User: How can a binder cover exposed aromatic and aliphatic side chains while also satisfying the charged and polar groups around them? That is the problem at this site on ribosomal RNA large subunit methyltransferase H.

Target: MIRLLACGSMKEKWMRDGMHEYAKRIQSYDKLEIIEVPDEKAPENNSEAQNEKVKEKEGQRLLNRIKADEFVILLDLAGKTMDSVELSEEIDALHTQGKSKIDFVIGGSLGVSKDLIARADHRWCLSKNTFPHQLCRIIVLEQIYRAFRILHHEPYHK

Starting minibinder: NPPADPDDIDWDLYPDDSIAMMDVFLASRDQNAGDRGAISRLLARFMEEMAKFERRQRRKERRRRQ

The predicted pose of the binder on its target:
């Protein structure tokens, strides 16, 4: 089972349509659940301390949806990069170890809390480039779909 | 497959197909992995094209109500 946990709603229709399309493509390989928690308001004139509290609140909302027996892959710019073959090998290894619940976690626009980092089993830097956090959901879903295509030796990955 | 240079993508091939535009964006991102400048230009152009797509969809919705 794959779970995508994200903070905030998808506001643009094209983003929701993209998310639904790649989610549909994954479901032929594994069960997929998408869990959205409310984001916290963060005006642009917030102090760094106020923004840290926003991250802490959002992080706690995400953590409340994660059980102790789940494997957590946290999307984090300070994490390590992983190409599509490496992602496919990690999913396969987790299944072989009997870890059938894999959570991909995306924080809010301000980033990830210390408590999320502490919970993470793997910190994944999706790209050195910064993408809008809502677009990151679609990128993660496409990478998961690509990893399943690789594992099943099906054309998609070059 | 999209062109190797993201600046050579002909976005006019996909005027009303947001999924095709997304597929092209993601394929080009993968082709240019490690080139932060190319990915930044790709992202900026992609977001512009999606804004144009949204405006076309809103215009179509207004005409259907009339």
């Amino acid at each position: 089972m794959i779970r995508l946990l994200a903070c905030g709603s998808m506001k643009e229709k094209w983003m929701r349509d993209g998310m639904h399309e790649y989610a549909k493509r994954i479901q032929s390989y594994d069960k997929l659940e998408i869990i959205e928690v409310p984001d916290e308001k963060a005006p642009e004139n917030n102090s760094e301390a106020q923004n840290e509290k926003v991250k802490e609140k959002e992080g706690q909302r995400l953590l409340n949806r994660i059980k102790a027996d789940e494997f957590v892959i946290l999307l984090d710019l300070a994490g390590k990069t992983m190409d599509s073959v490496e992602l496919s090998e990690e999913i396969d290894a987790l299944h072989t170890q009997g870890k059938s619940k894999i959570d991909f976690v995306i924080g809010g626009s301000l980033g990830v809390s210390k408590d999320l980092i502490a919970r993470a089993d793997h910190r994944w830097c999706l790209s050195k480039n910064t993408f809008p956090h809502q677009l990151c959901r679609i990128i993660v879903l496409e990478q998961i779909y690509r990893a399943f295509r690789i594992l099943h030796h099906e054309p998609y990955h070059k | 497959n999209p062109p190797a240079d993201p600046d050579d993508i002909d976005w006019d091939l996909y005027p009303d197909d947001s999924i095709a535009m997304m597929d092209v964006f993601l394929a080009s991102r993968d082709q240019n992995a490690g080139d932060r400048g190319a990915i930044s230009r790709l992202l900026a152009r992609f977001m512009e094209e999606m804004a144009k797509f949204e405006r076309r969809q809103r215009r179509k919705e207004r005409r259907r109500r009339q």

Reply: Each trial compares a variant of the binder with the parent, the best design so far. All structures and outcomes reflect a computed view of the interface, not laboratory measurements.

User: Assuming the A4D variant were built, would it be expected to beat the starting design at binding?

Reply: Most likely, yes, so it becomes the parent. Neither Ala4 nor Asp4 holds a steady target contact from this binder loop. Elsewhere, binder Ile19 gains contact with target Asp17, and binder Asp30 a hydrogen bond to target Ser84, but the link to the substitution is unclear.

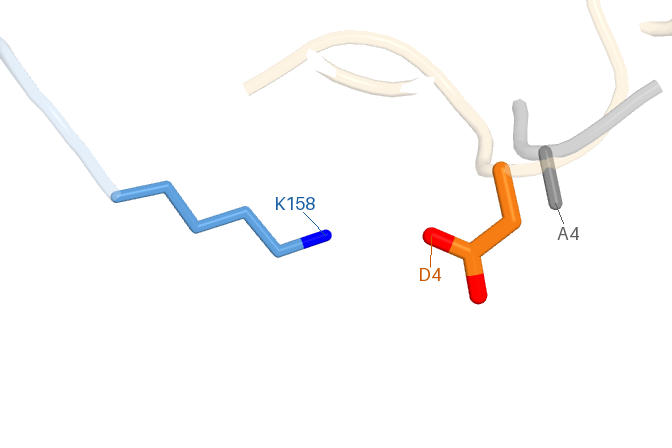
A4D with target Lys158, showing the old side chain in gray, the new in orange and the target in blue. These views use one predicted model apiece and draw its polar contacts as dashes; the text follows the consensus of the predictions, so the two can differ.

User: Is P2V+I39V expected to increase affinity?

Reply: Yes, an increase is expected, and both substitutions carry forward. Binder position 2 has no lasting contact either way, while Val39 rests against target Asn129 and Phe131 as Ile39 did. These contacts don't explain the gain.

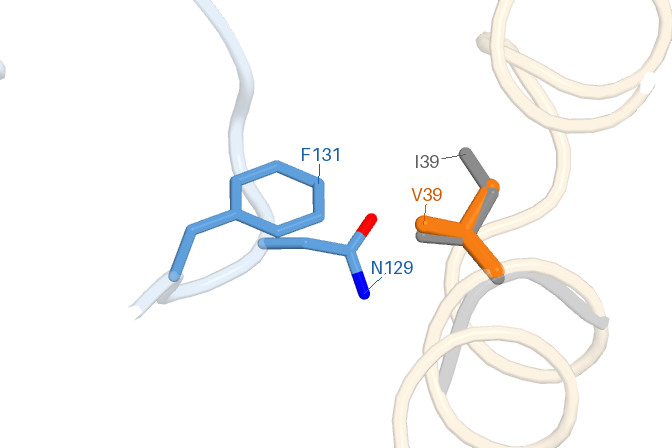
I39V with target Asn129 and Phe131.

User: True or false: D23Q+R36N+L43K strengthens predicted binding.

Reply: False; predicted binding is far weaker, and the variant cannot be placed reliably. In the parent, Asp23 pairs with target Tyr22 and Arg25, Arg36 engages target Lys128 and Asn129, and Leu43 covers target Phe131 and Pro132. Losing a salt bridge or putting charge against nonpolar rings could each hurt.

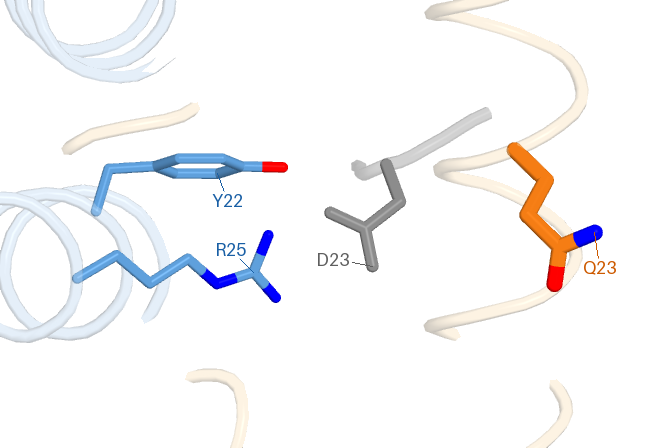
D23Q overlaid on the parent's pose, with target Tyr22 and Arg25.

User: Would A27Y, if built, be expected to bind better than the parent?

Reply: Probably not; it would fall short. On the binder's first helix, alanine and tyrosine both only graze target Arg146, leaving the decline unexplained.

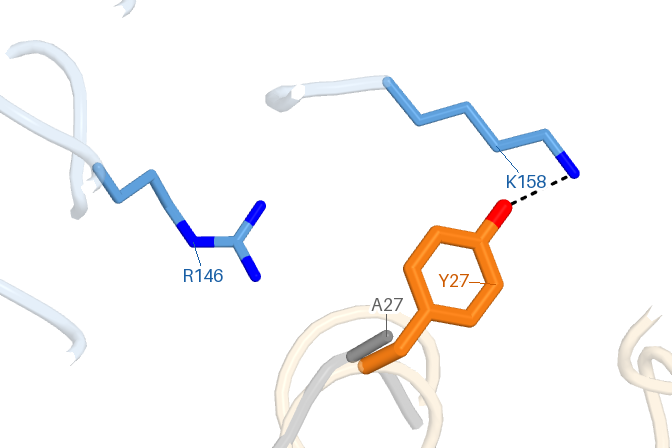
A27Y with target Arg146 and Lys158.

User: Should we expect higher affinity from M22V+L26E+D30Y?

Reply: No; a large decrease is expected, with no dependable binding geometry. The parent's Met22 and Leu26 together cover target Trp14, Tyr22, Ile138 and Ile139, while its Asp30 forms a salt bridge with target Arg146. Valine shortens the reach, glutamate brings like charge toward target Glu142, and tyrosine forfeits the bridge. Any could contribute.

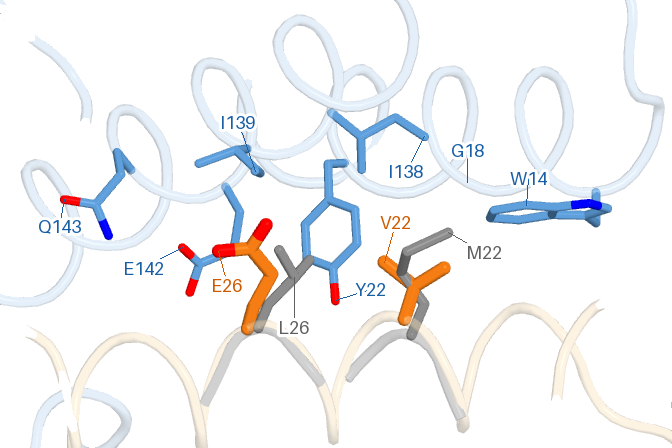
M22V+L26E overlaid on the parent's pose, with target Trp14, Tyr22, Ile138, Ile139 and Glu142.

User: True or false: I19T+R36P is predicted to tighten binding.

Reply: False; modelled binding gets weaker. Binder Thr19 keeps target Glu21 but loses Asp17. On the second helix, Pro36 retains the backbone hydrogen bond to target Asn129 but gives up the packing there and all contact with Lys128. These losses may outweigh binder Met22's new contact with target Leu135.

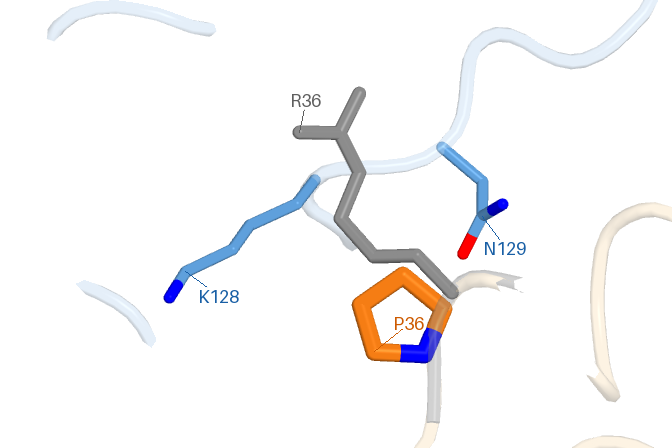
R36P with target Lys128 and Asn129.

User: If M50V+E54N were made, would it outdo the parent?

Reply: Probably not; it would fall far short, and its placement is uncertain. The parent's Met50 and Glu54 both lean on target Trp14. Shorter side chains may miss that ring, outweighing any relief from removing the negative charge near target Glu12.

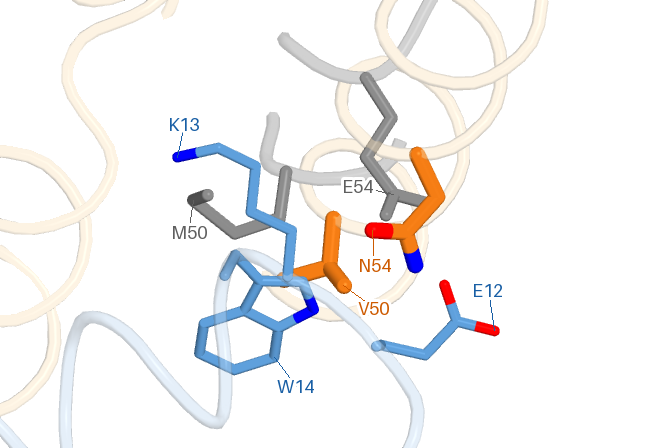
M50V+E54N with target Glu12, Lys13 and Trp14.

User: Is D5N expected to raise affinity?

Reply: No; no change is expected, so the parent stays. Neither side chain at this binder loop position steadily engages the target, which may be why the charge matters little.

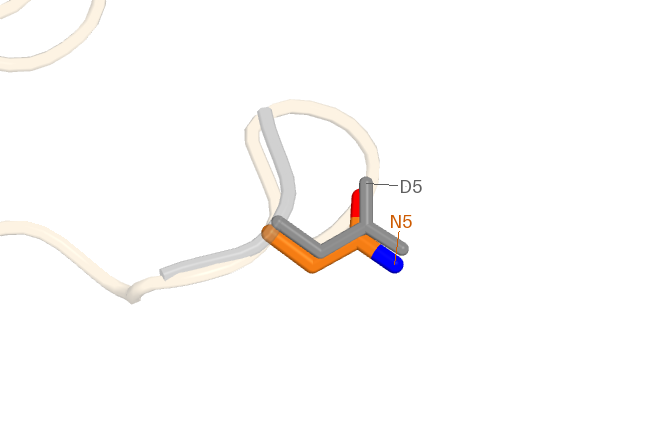
D5N, with no target residue close enough to draw.

User: True or false: D23M is expected to strengthen binding.

Reply: False; computed binding is much weaker, with no trustworthy arrangement of the complex. This trial isolates binder Asp23, on the first helix. Its carboxylate accepts a hydrogen bond from target Tyr22 and forms a salt bridge with Arg25, and neutral methionine presumably replaces neither interaction.

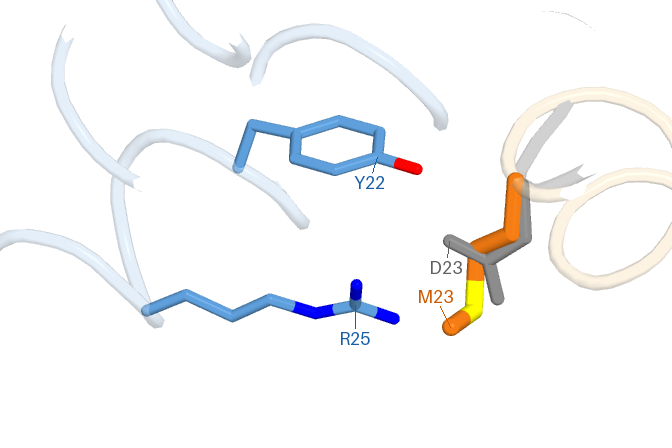
D23M overlaid on the parent's pose, with target Tyr22 and Arg25.

User: Assuming M47V were built, would it beat the parent?

Reply: Probably not; it would trail by a wide margin. Met47 reaches from the binder's second helix to target Trp14, whereas Val47 makes no sustained contact. Valine is likely too short, and its branching also suits helices less well.

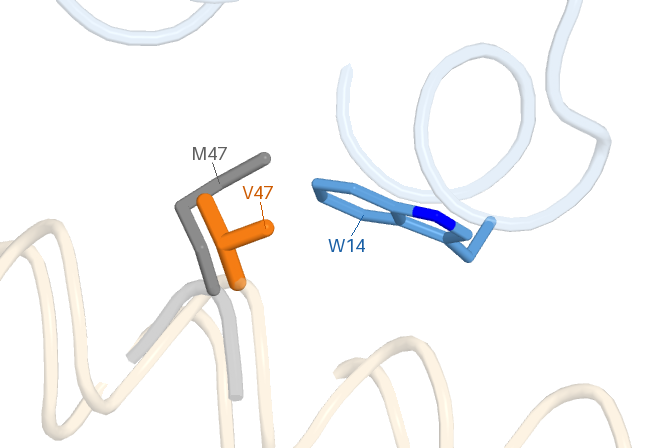
M47V with target Trp14.

User: Is an affinity gain expected from M50W?

Reply: No; a steep drop is expected, and the binder's position becomes uncertain. Binder Met50 lies against target Trp14, where a flexible chain may fit in a way that a bulky, rigid indole cannot.

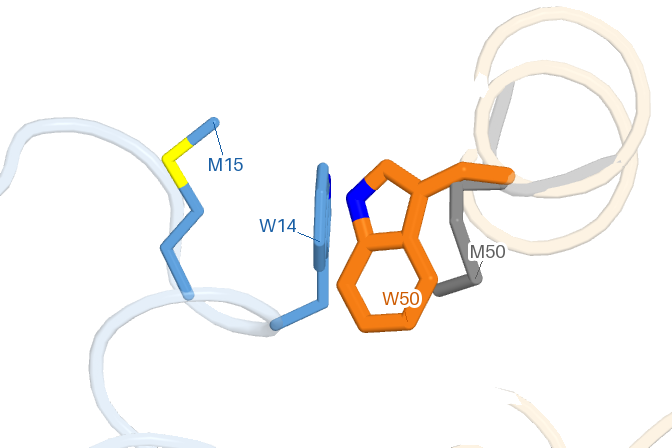
M50W overlaid on the parent's pose, with target Trp14 and Met15.

User: True or false: A27E+R29L+R36I improves modelled binding.

Reply: False; predicted binding is essentially unchanged, and the parent stays. Binder Glu27 gains a salt bridge with target Arg146, and Leu29 covers target Phe131 and Ile139 as Arg29 did. Binder Ile36 loses the hydrogen bond to target Lys128's backbone and the packing against Asn129. New hydrogen bonds appear elsewhere, so gains and losses may cancel.

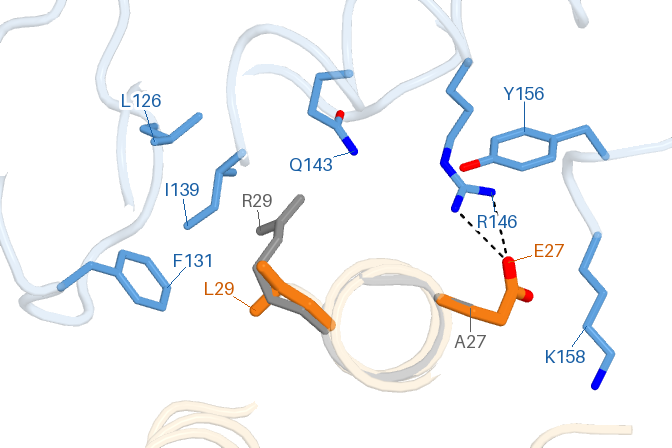
A27E+R29L with target Phe131, Ile139 and Arg146.

User: Is an R29K+F46W+E54V variant predicted to bind better than the parent?

Reply: No; it would probably do far worse, with no reliable bound structure. The parent's Arg29 meets target Phe131 and Ile139, its Phe46 meets target Trp14 and Leu135, and its Glu54 also touches that tryptophan. Crowding by the larger ring or lost packing is plausible, but the substitutions cannot be separated.

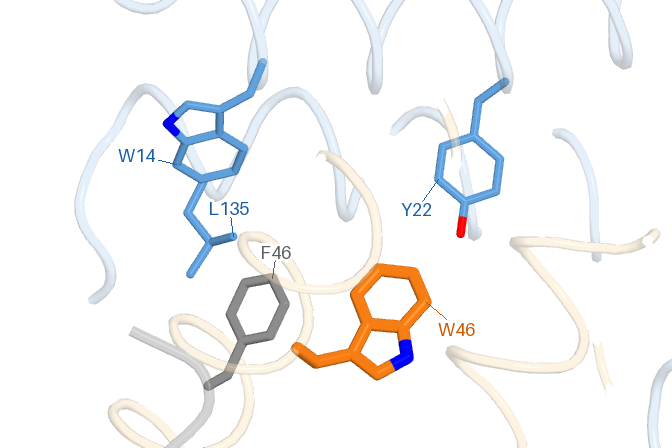
F46W with target Trp14, Tyr22 and Leu135.

User: Is M22T+D23Y expected to increase affinity?

Reply: No; a large decrease is expected, and no convincing placement emerges. Threonine offers target Trp14, Tyr22 and Ile138 less nonpolar surface than binder Met22 does. Tyrosine removes the charge that pairs binder Asp23 with target Arg25, which, judging by D23M, might be damaging enough alone.

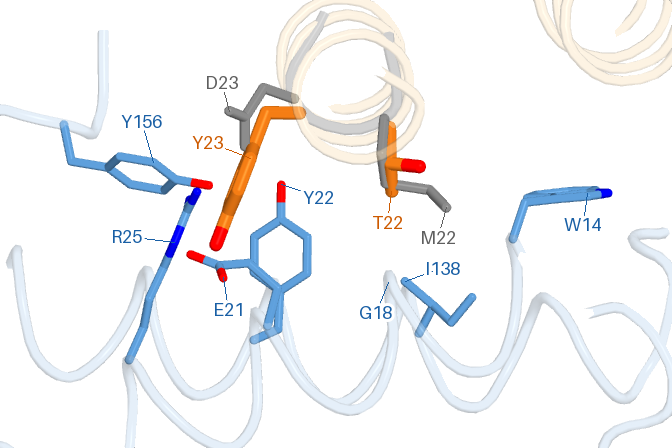
M22T+D23Y overlaid on the parent's pose, with target Trp14, Tyr22, Arg25 and Ile138.

User: True or false: V39Q is predicted to strengthen binding.

Reply: False; modelled binding is about the same, so Val39 stays. Binder Gln39 keeps target Asn129 but loses Phe131. Binder Phe25 picks up contact with that ring, perhaps compensating.

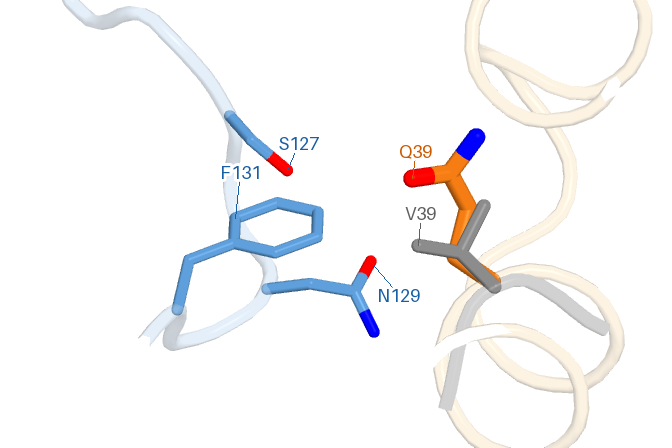
V39Q with target Ser127, Asn129 and Phe131.

User: Assuming M22L+R36Q+F53H were built, would it beat the parent?

Reply: Most likely, yes, and all three substitutions carry forward. Binder Leu22 keeps target Trp14 but loses Tyr22 and Ile138. Binder Gln36 preserves arginine's contacts with target Lys128 and Asn129, while His53 gives up Phe53's contact with target Trp14. Binder Phe25 gains target Phe131, but it also does so with V39Q, so the contacts don't clearly explain the improvement.

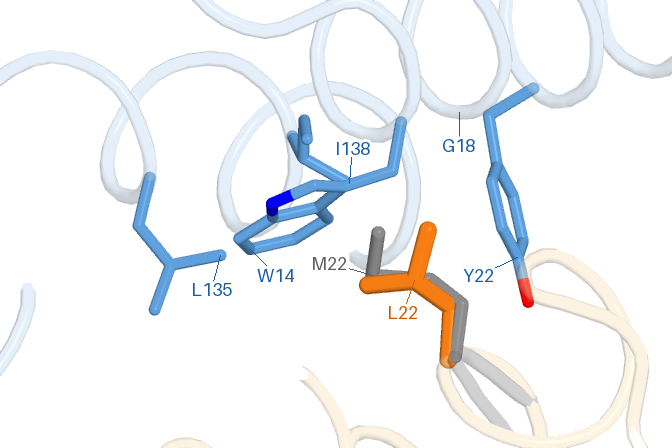
M22L with target Trp14, Tyr22, Leu135 and Ile138.

User: Which design is best overall?

Reply: The one carrying P2V+A4D+M22L+R36Q+I39V+F53H, which is predicted to bind far better than the start. Its confidently modelled interface includes a salt bridge from binder Asp4 to target Lys158.

Final design: NVPDDPDDIDWDLYPDDSIAMLDVFLASRDQNAGDQGAVSRLLARFMEEMAKHERRQRRKERRRRQ

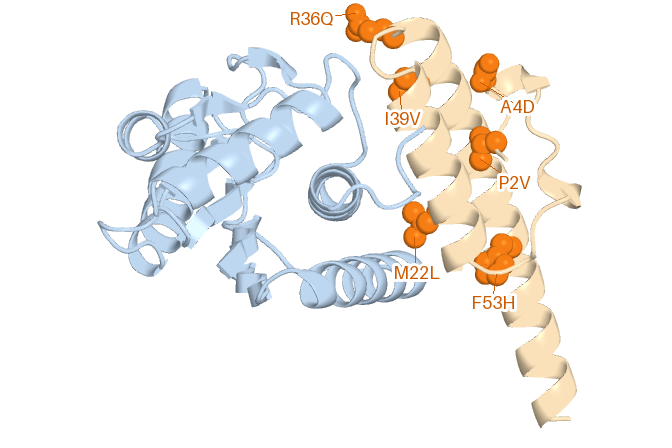
The final complex, with the target pale blue, the binder pale orange and side chains that differ from the start as orange spheres.

User: What does this target want from a binder?

Reply: The predictions favor nonpolar packing flanked by acidic anchors. On the binder's first helix, Asp23 pairs with target Tyr22 and Arg25, and Asp30 with target Arg146, though only Asp23 is tested alone. Around them, leucine or methionine at 22, Phe25 and Leu26 cover the hydrophobic patch.

On the second helix, the favored designs surround target Trp14 with Phe46, Met47 and Met50, and set Leu43 against target Phe131 and Pro132. Glutamine or arginine at binder position 36 can hydrogen-bond to target Lys128's backbone, while positions 5 and 39 tolerate some change.

The predictions argue against removing the carboxylate at binder position 23, shortening Met47 to valine, enlarging Met50 to tryptophan or putting tyrosine at 27. Combined substitutions also caution, less directly, against small branched residues at 22, charge at 26 or 43, and proline at 36.